The binder covered an exposed strand edge on the target, along with the hydrophobic side chains beside it and a neighbouring polar stretch. The target was an LtfC/p132/Gp6 beta-sandwich domain-containing protein from Actinomycetes, and the binder was a 115-residue nanobody. All structures were modelled, so every binding effect is a prediction, not a measurement.

Target sequence: MTDIRRPTPTGNLNLPTVGDFTVSYEFSDGSDFPSAAELYFLIGRASGPQTRWDFTINGGVATLKIESEAVAQVKPQTPFWLMLGDLSTSPSTELEILTGRVKKVNANG

Starting binder: QLQLVESGGGLVQAGGSMRLSCAASRNIIDYHMGWHRQAPGKQRELVAKIEGILKLYADSVKGRFTISRDNTKNTVYLQMNSLKVEDTAVYYCAAEDGRTAYEYWGQGTQVTVSS

Here is the predicted structure of the unmutated complex.
Amino acid sequence: MTDIRRPTPTGNLNLPTVGDFTVSYEFSDGSDFPSAAELYFLIGRASGPQTRWDFTINGGVATLKIESEAVAQVKPQTPFWLMLGDLSTSPSTELEILTGRVKKVNANG
Amino acid sequence: QLQLVESGGGLVQAGGSMRLSCAASRNIIDYHMGWHRQAPGKQRELVAKIEGILKLYADSVKGRFTISRDNTKNTVYLQMNSLKVEDTAVYYCAAEDGRTAYEYWGQGTQVTVSS
């Protein structure tokens, strides 16, 4: 079997209905992020305005905190992408890690 | 249909450790696997998740909890160290289909941390 390309995995971006959103990512194999890496969410239709939420990267851990006011503005079912960039190349490389839709996970949905 | 069965919960003293297991009824390689918890009177929250090459943690458990998976055993683990009374909750295993985002849930296992 020839493996030409795998599609970007699909998932949900689970955001609280109320409160701040905080999350930390690590590589599953324990590797550090590349020294010139960036990790970020793009939220919104590709054809329209998008919001970008950037992680702060320290070694093997990328951390994100988004204040409740900004979180509340993101509606359910809004499309998103989780992007990993490597700025050490020219041009820089970008990888889509995950794509999908926003889901509000509190009981009031 | 994917079935998930949690085990390993129980009573533990604060500062202690506990390991939860989640056995899946079939191959989980194409699923994002995770743990959620719900404490009495609180909303269910994500604890930890493996999404392909990345894994994520809630801020409240970072540095104390570790998620791992063994695809050959179709099993996901949550190692919980330095447990606090605030970690008391029902813990649920969840699988999210990496193609459709459809979610499967276990029935949950109780973890009680005593002071």

Numbering ran sequentially along each chain, not by an antibody scheme. In the binder's CDR2, the backbones of I53, K55 and Y57 paired with target S28, E26 and S24. Between them, binder L54 and L56 lay against a patch formed by target V23, Y25, F27 and I97. CDR3 made polar contacts with target T10, N12 and K103. Each mutant was built on the best design so far, the incumbent.

The D97S mutant's predicted binding fell far short of the incumbent's. Binder D97, in CDR3, had only grazed target T10, and with serine there the binder could not be placed reliably. So slight a contact did not explain the loss, though the aspartate may have helped shape the loop.

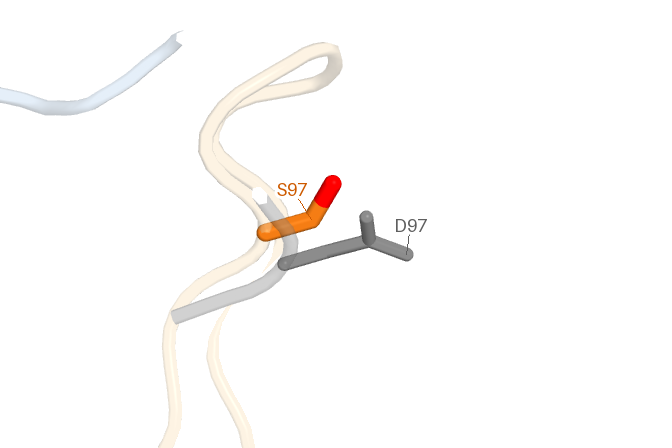
D97S laid onto the earlier pose, with the old side chain gray and the new one orange; target residues, blue in close-ups, were too distant to be drawn. The close-ups each come from a single predicted structure, whose polar contacts are dashed; the text counts only contacts that most of the models share.

K55P/Y57W went down as a large regression in predicted binding. Both CDR2 positions had paired with the target backbone and rested against target E26, and the mutant had no dependable binding pose. Proline lacks an amide hydrogen and could have broken the strand pairing, but its effect was not separated from that of the bulkier tryptophan.

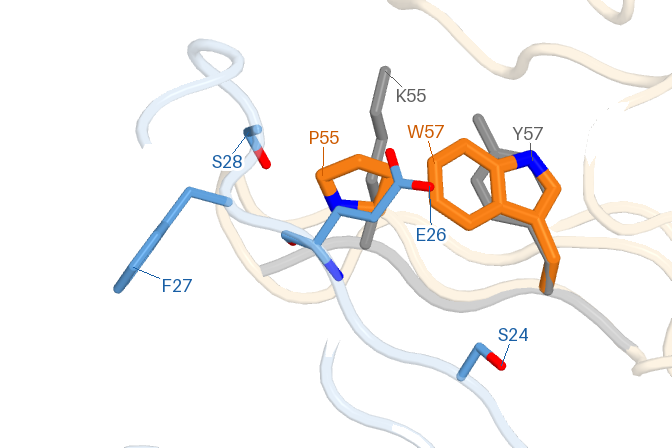
K55P/Y57W laid onto the earlier pose, beside target S24, E26, F27 and S28.

For the binder carrying K49Y/G98R, modelled association was disfavored relative to the incumbent. In CDR3, R98 kept glycine's backbone hydrogen bond to target T10 and added packing against target P9. In CDR2, K49 had brushed target N12 and N14, whereas tyrosine made no lasting contact. Binder E96 also came away from target G11. Lysine may have suited the two asparagines better, although either mutation could have been responsible.

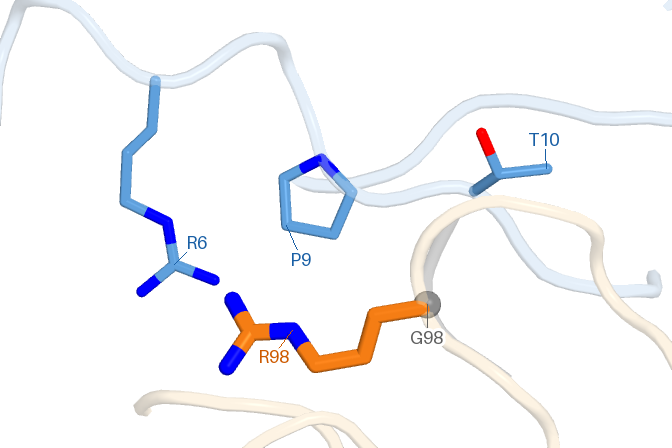
G98R with target R6, P9 and T10.

With K49L/K55V, the binder's predicted hold on the target loosened. V55 reproduced the lysine's backbone pairing and its packing against target E26 and S28, but L49 lost touch with target N12 and N14. Binder H32, E51 and L54 gained packing, while G52 lost its bond to target S28. Suspicion again fell on position 49, since leucine offers an asparagine no side-chain hydrogen bond.

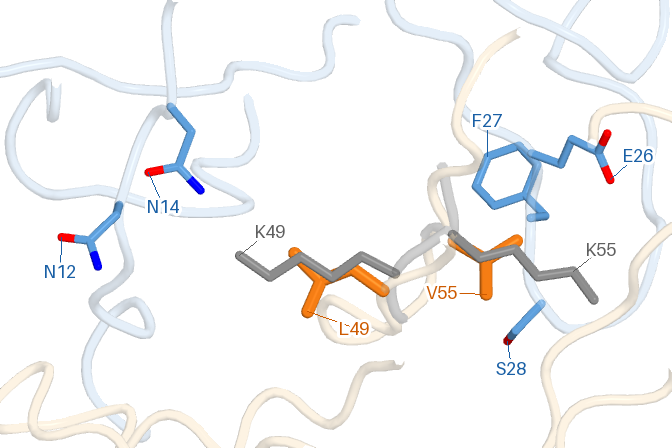
K49L/K55V with target N12, N14, E26, F27 and S28.

The I53M/L56F mutant's engagement with the target was predicted to fade sharply. Binder I53 had leaned on target F27 and I97, and L56 on target V23 and Y25. No trustworthy pose emerged for the mutant. Both replacements were still hydrophobic, which suggested that shape mattered at one or both sites.

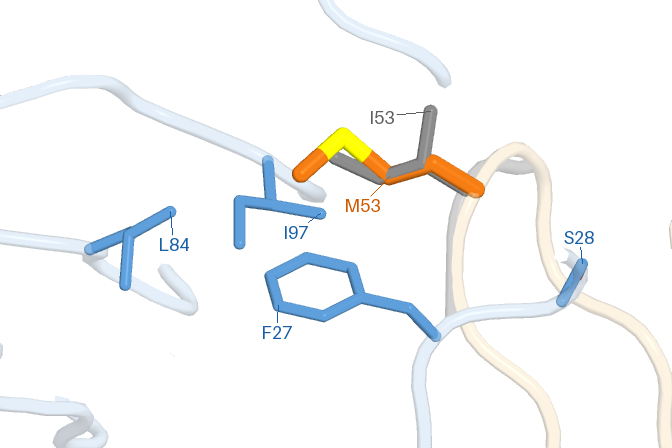
I53M with target F27, S28, L84 and I97.

The I53W/Y57R mutant outperformed the incumbent in predicted binding. W53 kept both backbone-mediated bonds to target S28, though it lacked the isoleucine's packing in this model. R57 stayed paired with target S24 and replaced tyrosine's packing on target E26 with a salt bridge. In the binder framework, D59 extended the backbone pairing to target T22, and Q43 reached target V18 and A107. Both mutations were carried forward, with their separate contributions unresolved.

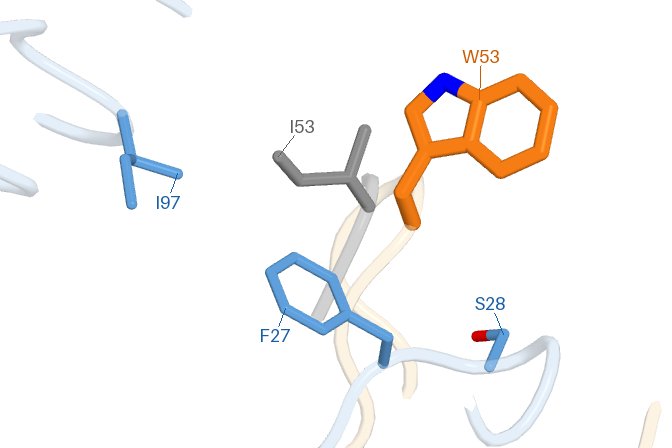
I53W with target F27, S28 and I97.

The reversion R57Y registered as a predicted improvement on the incumbent. Tyrosine kept the backbone bond to target S24 and gave up the salt bridge to lie against target E26 again. An exposed salt bridge often yields little, and tyrosine's preference for strands may have counted for more. The new incumbent differed from the start by I53W alone, which assigned the previous gain to the tryptophan.

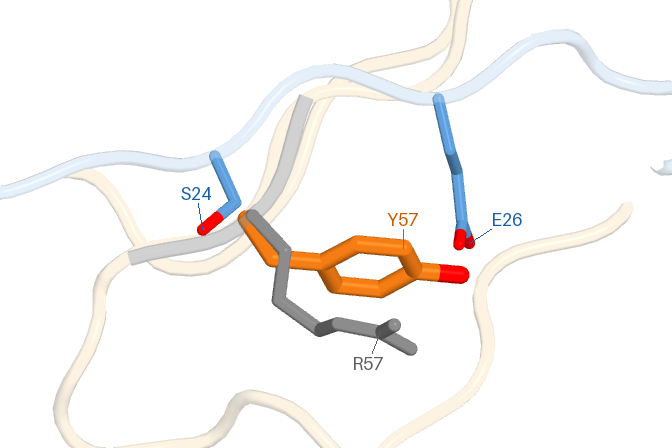
R57Y with target S24 and E26.

For the binder carrying L54V/L56I, computed association was strongly disfavored. The two leucines had covered target V23, Y25, F27 and I97, and without them the model found no convincing placement. Valine and isoleucine both branch next to the backbone, and valine is also shorter, so the pair probably fitted this patch poorly.

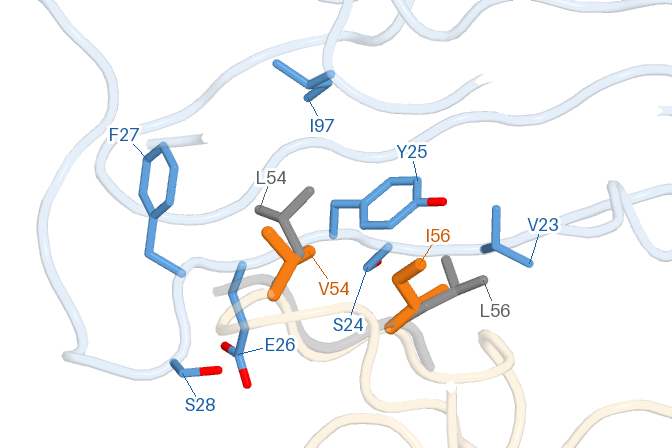
L54V/L56I laid onto the earlier pose, beside target V23 through S28 and I97.

With L56F/A58M, the modelled hold on the target loosened greatly. F56 met target V23 and Y25 as leucine had, and M58, like alanine, only skimmed target T22 and V23. Elsewhere, binder K49 lost the hydrogen bonds it made in the incumbent to target N12 and N14, and W53 left target M1. The added CDR2 bulk may have shifted the binder. Both mutants containing L56F fared very badly, though neither isolated it.

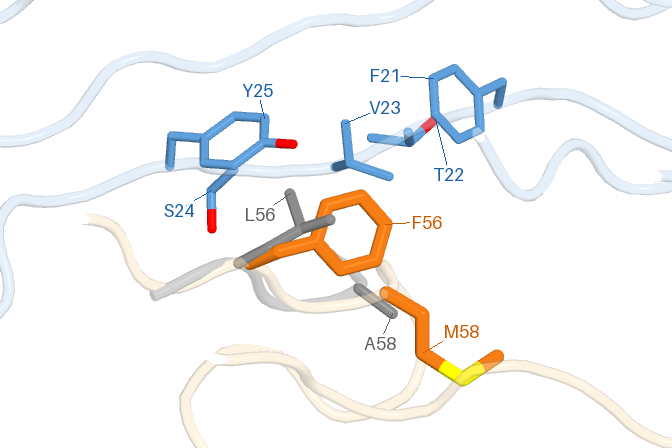
L56F/A58M with target F21 through Y25.

The K55L/G98K mutant's engagement was predicted to intensify. L55 preserved the backbone pairing with target E26 and the packing on target S28, and K98 preserved the backbone bond to target T10. Framework Q43 gained packing against target P16 and A107. The unchanged contacts at the mutated sites left the gain unexplained, although replacing glycine might have steadied CDR3. Both mutations passed into the incumbent.

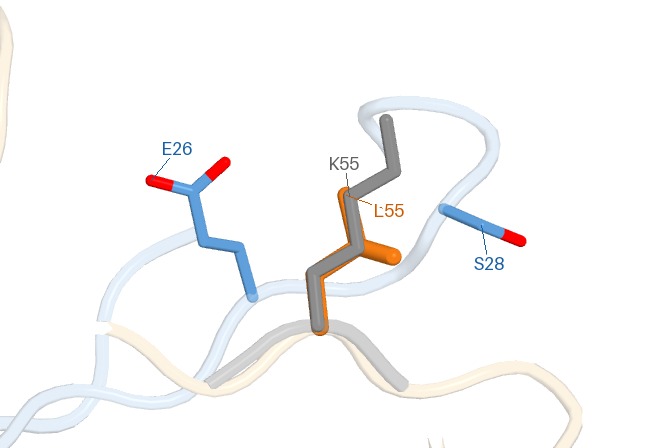
K55L with target E26 and S28.

In predicted binding, the L54W/Y57I mutant underperformed the incumbent by a wide margin. W54 retained the leucine's partners and also reached target F33 and L84, while I57 kept its backbone bond but no longer lay against target E26. Binder K49 lost its bonds to target N12 and N14, and D59 its pairing with target T22. The large indole may have pushed the surfaces out of alignment, but removing the tyrosine could also have mattered.

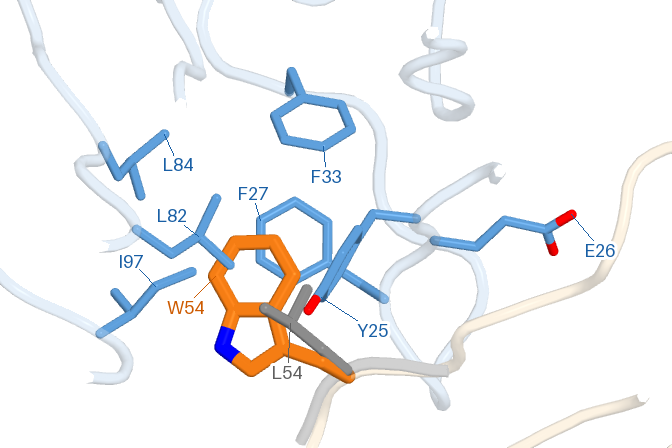
L54W with target Y25, F27, F33, L82, L84 and I97.

K98T/T100N brought no real change in predicted binding, and the incumbent stayed. T98 made the same backbone bond to target T10 as lysine, and N100 remained as marginal to that residue as threonine had been. The lysine's charge therefore seemed dispensable, consistent with a CDR3 contact made through the main chain.

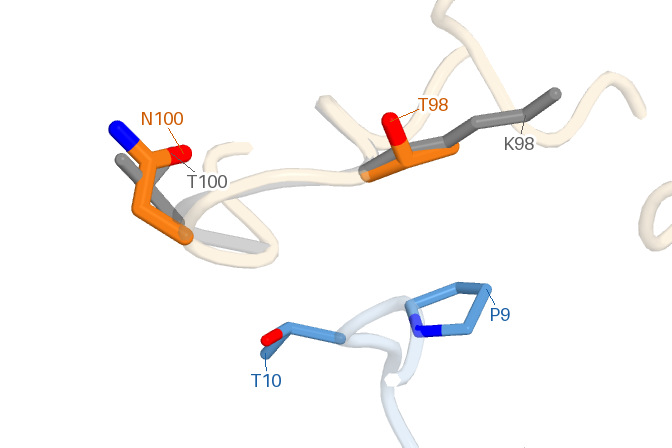
K98T/T100N with target P9 and T10.

For the binder carrying A101N, association was computed to be less favorable than the incumbent's. This CDR3 alanine had sat against target T10 and G11. Asparagine kept the G11 contact and the backbone bond to target N12 but lost the packing on T10, and binder Q43 left target P16. A methyl group probably suited this close approach better than a larger, polar amide.

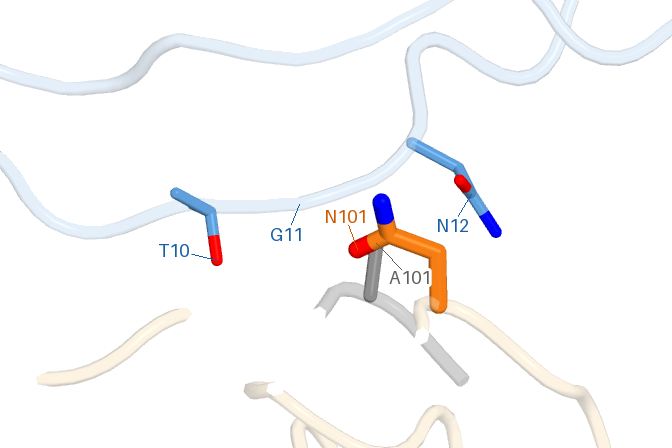
A101N with target T10, G11 and N12.

With K49Q/E51G, the binder's expected hold slackened. K49 had donated hydrogen bonds to the target N12 backbone and to N14, and E51 had bonded to target Y25. Neither replacement kept a stable contact. Binder H32 also let go of target T10 and L98, and L56 of target V23, suggesting that this polar CDR2 pair helped seat its neighbours.

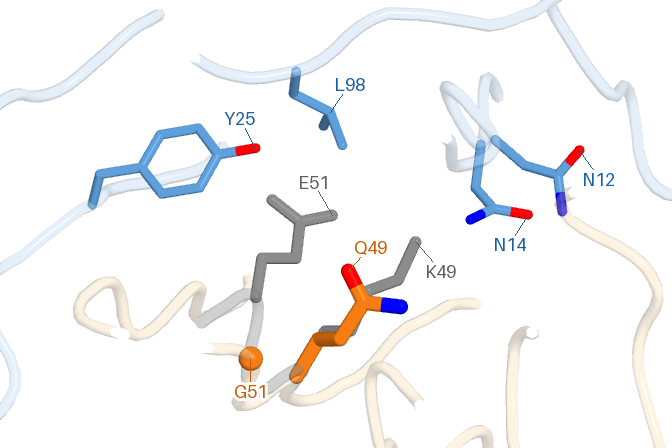
K49Q/E51G with target N12, N14, Y25 and L98.

The L54V mutant's engagement was expected to fade. Valine still touched target Y25 and F27 but no longer reached target I97, so the cost probably came from the shorter side chain. The loss was milder than with L54V/L56I, hinting that L56I had added damage, although the two mutants came from different incumbents.

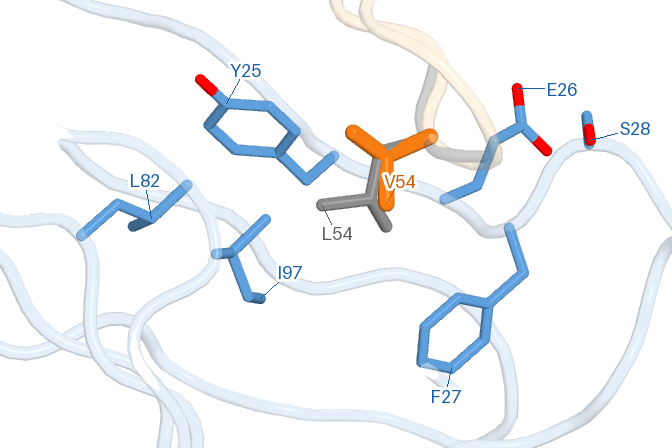
L54V with target Y25, F27, L82 and I97.

The double reversion W53I/L55K trailed the incumbent in predicted binding. Both positions kept their backbone pairing and their packing on target F27 and S28, so local contacts did not explain the drop. Farther off, binder G52 and E96 regained contacts, but K49 lost its bonds to target N12 and N14, and Q43 left target P16. W53 and L55 together may have acted on how the whole binder sat.

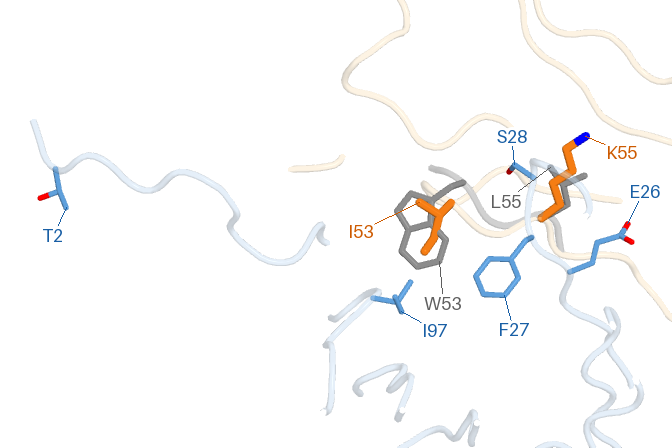
W53I/L55K with target T2, E26, F27, S28 and I97.

The best design overall carried I53W/K55L/G98K. It was predicted to bind far better than the start, and its interface was modelled with confidence.

Final binder: QLQLVESGGGLVQAGGSMRLSCAASRNIIDYHMGWHRQAPGKQRELVAKIEGWLLLYADSVKGRFTISRDNTKNTVYLQMNSLKVEDTAVYYCAAEDKRTAYEYWGQGTQVTVSS

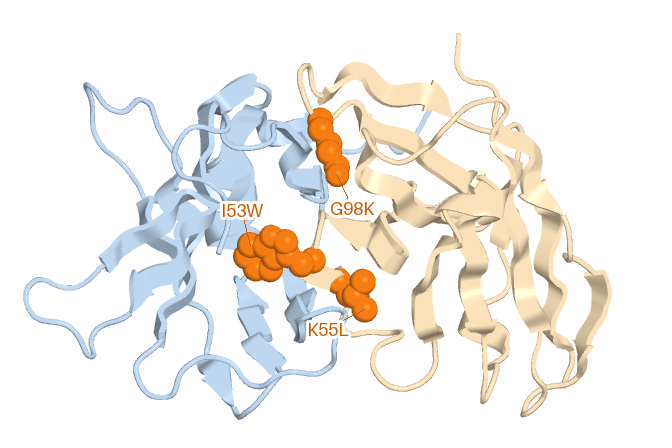
The final complex, with the target pale blue, the binder pale orange and the I53W/K55L/G98K side chains as orange spheres.

The predictions favored a binder whose CDR2 ran as an extra strand along the target, with positions 53, 55 and 57 and framework D59 pairing to target S28, E26, S24 and T22. Tryptophan was preferred to isoleucine at binder position 53, and tyrosine to arginine at 57. Leucine at 55 and lysine at 98 helped as a pair, though 98 appeared to accept threonine too. The target's hydrophobic patch was best served by leucines at binder positions 54 and 56. On the polar side, the models favored binder K49 facing target N12 and N14, binder E51 facing target Y25, and a CDR3 that kept D97 and a small A101.

The single substitutions to avoid were D97S, L54V and A101N. Paired mutations also argued, less directly, against proline in the pairing strand, aromatic bulk at 54 or 56, and replacing K49. Extra hydrophobic contact did not improve predicted binding when the surrounding hydrogen bonds were lost.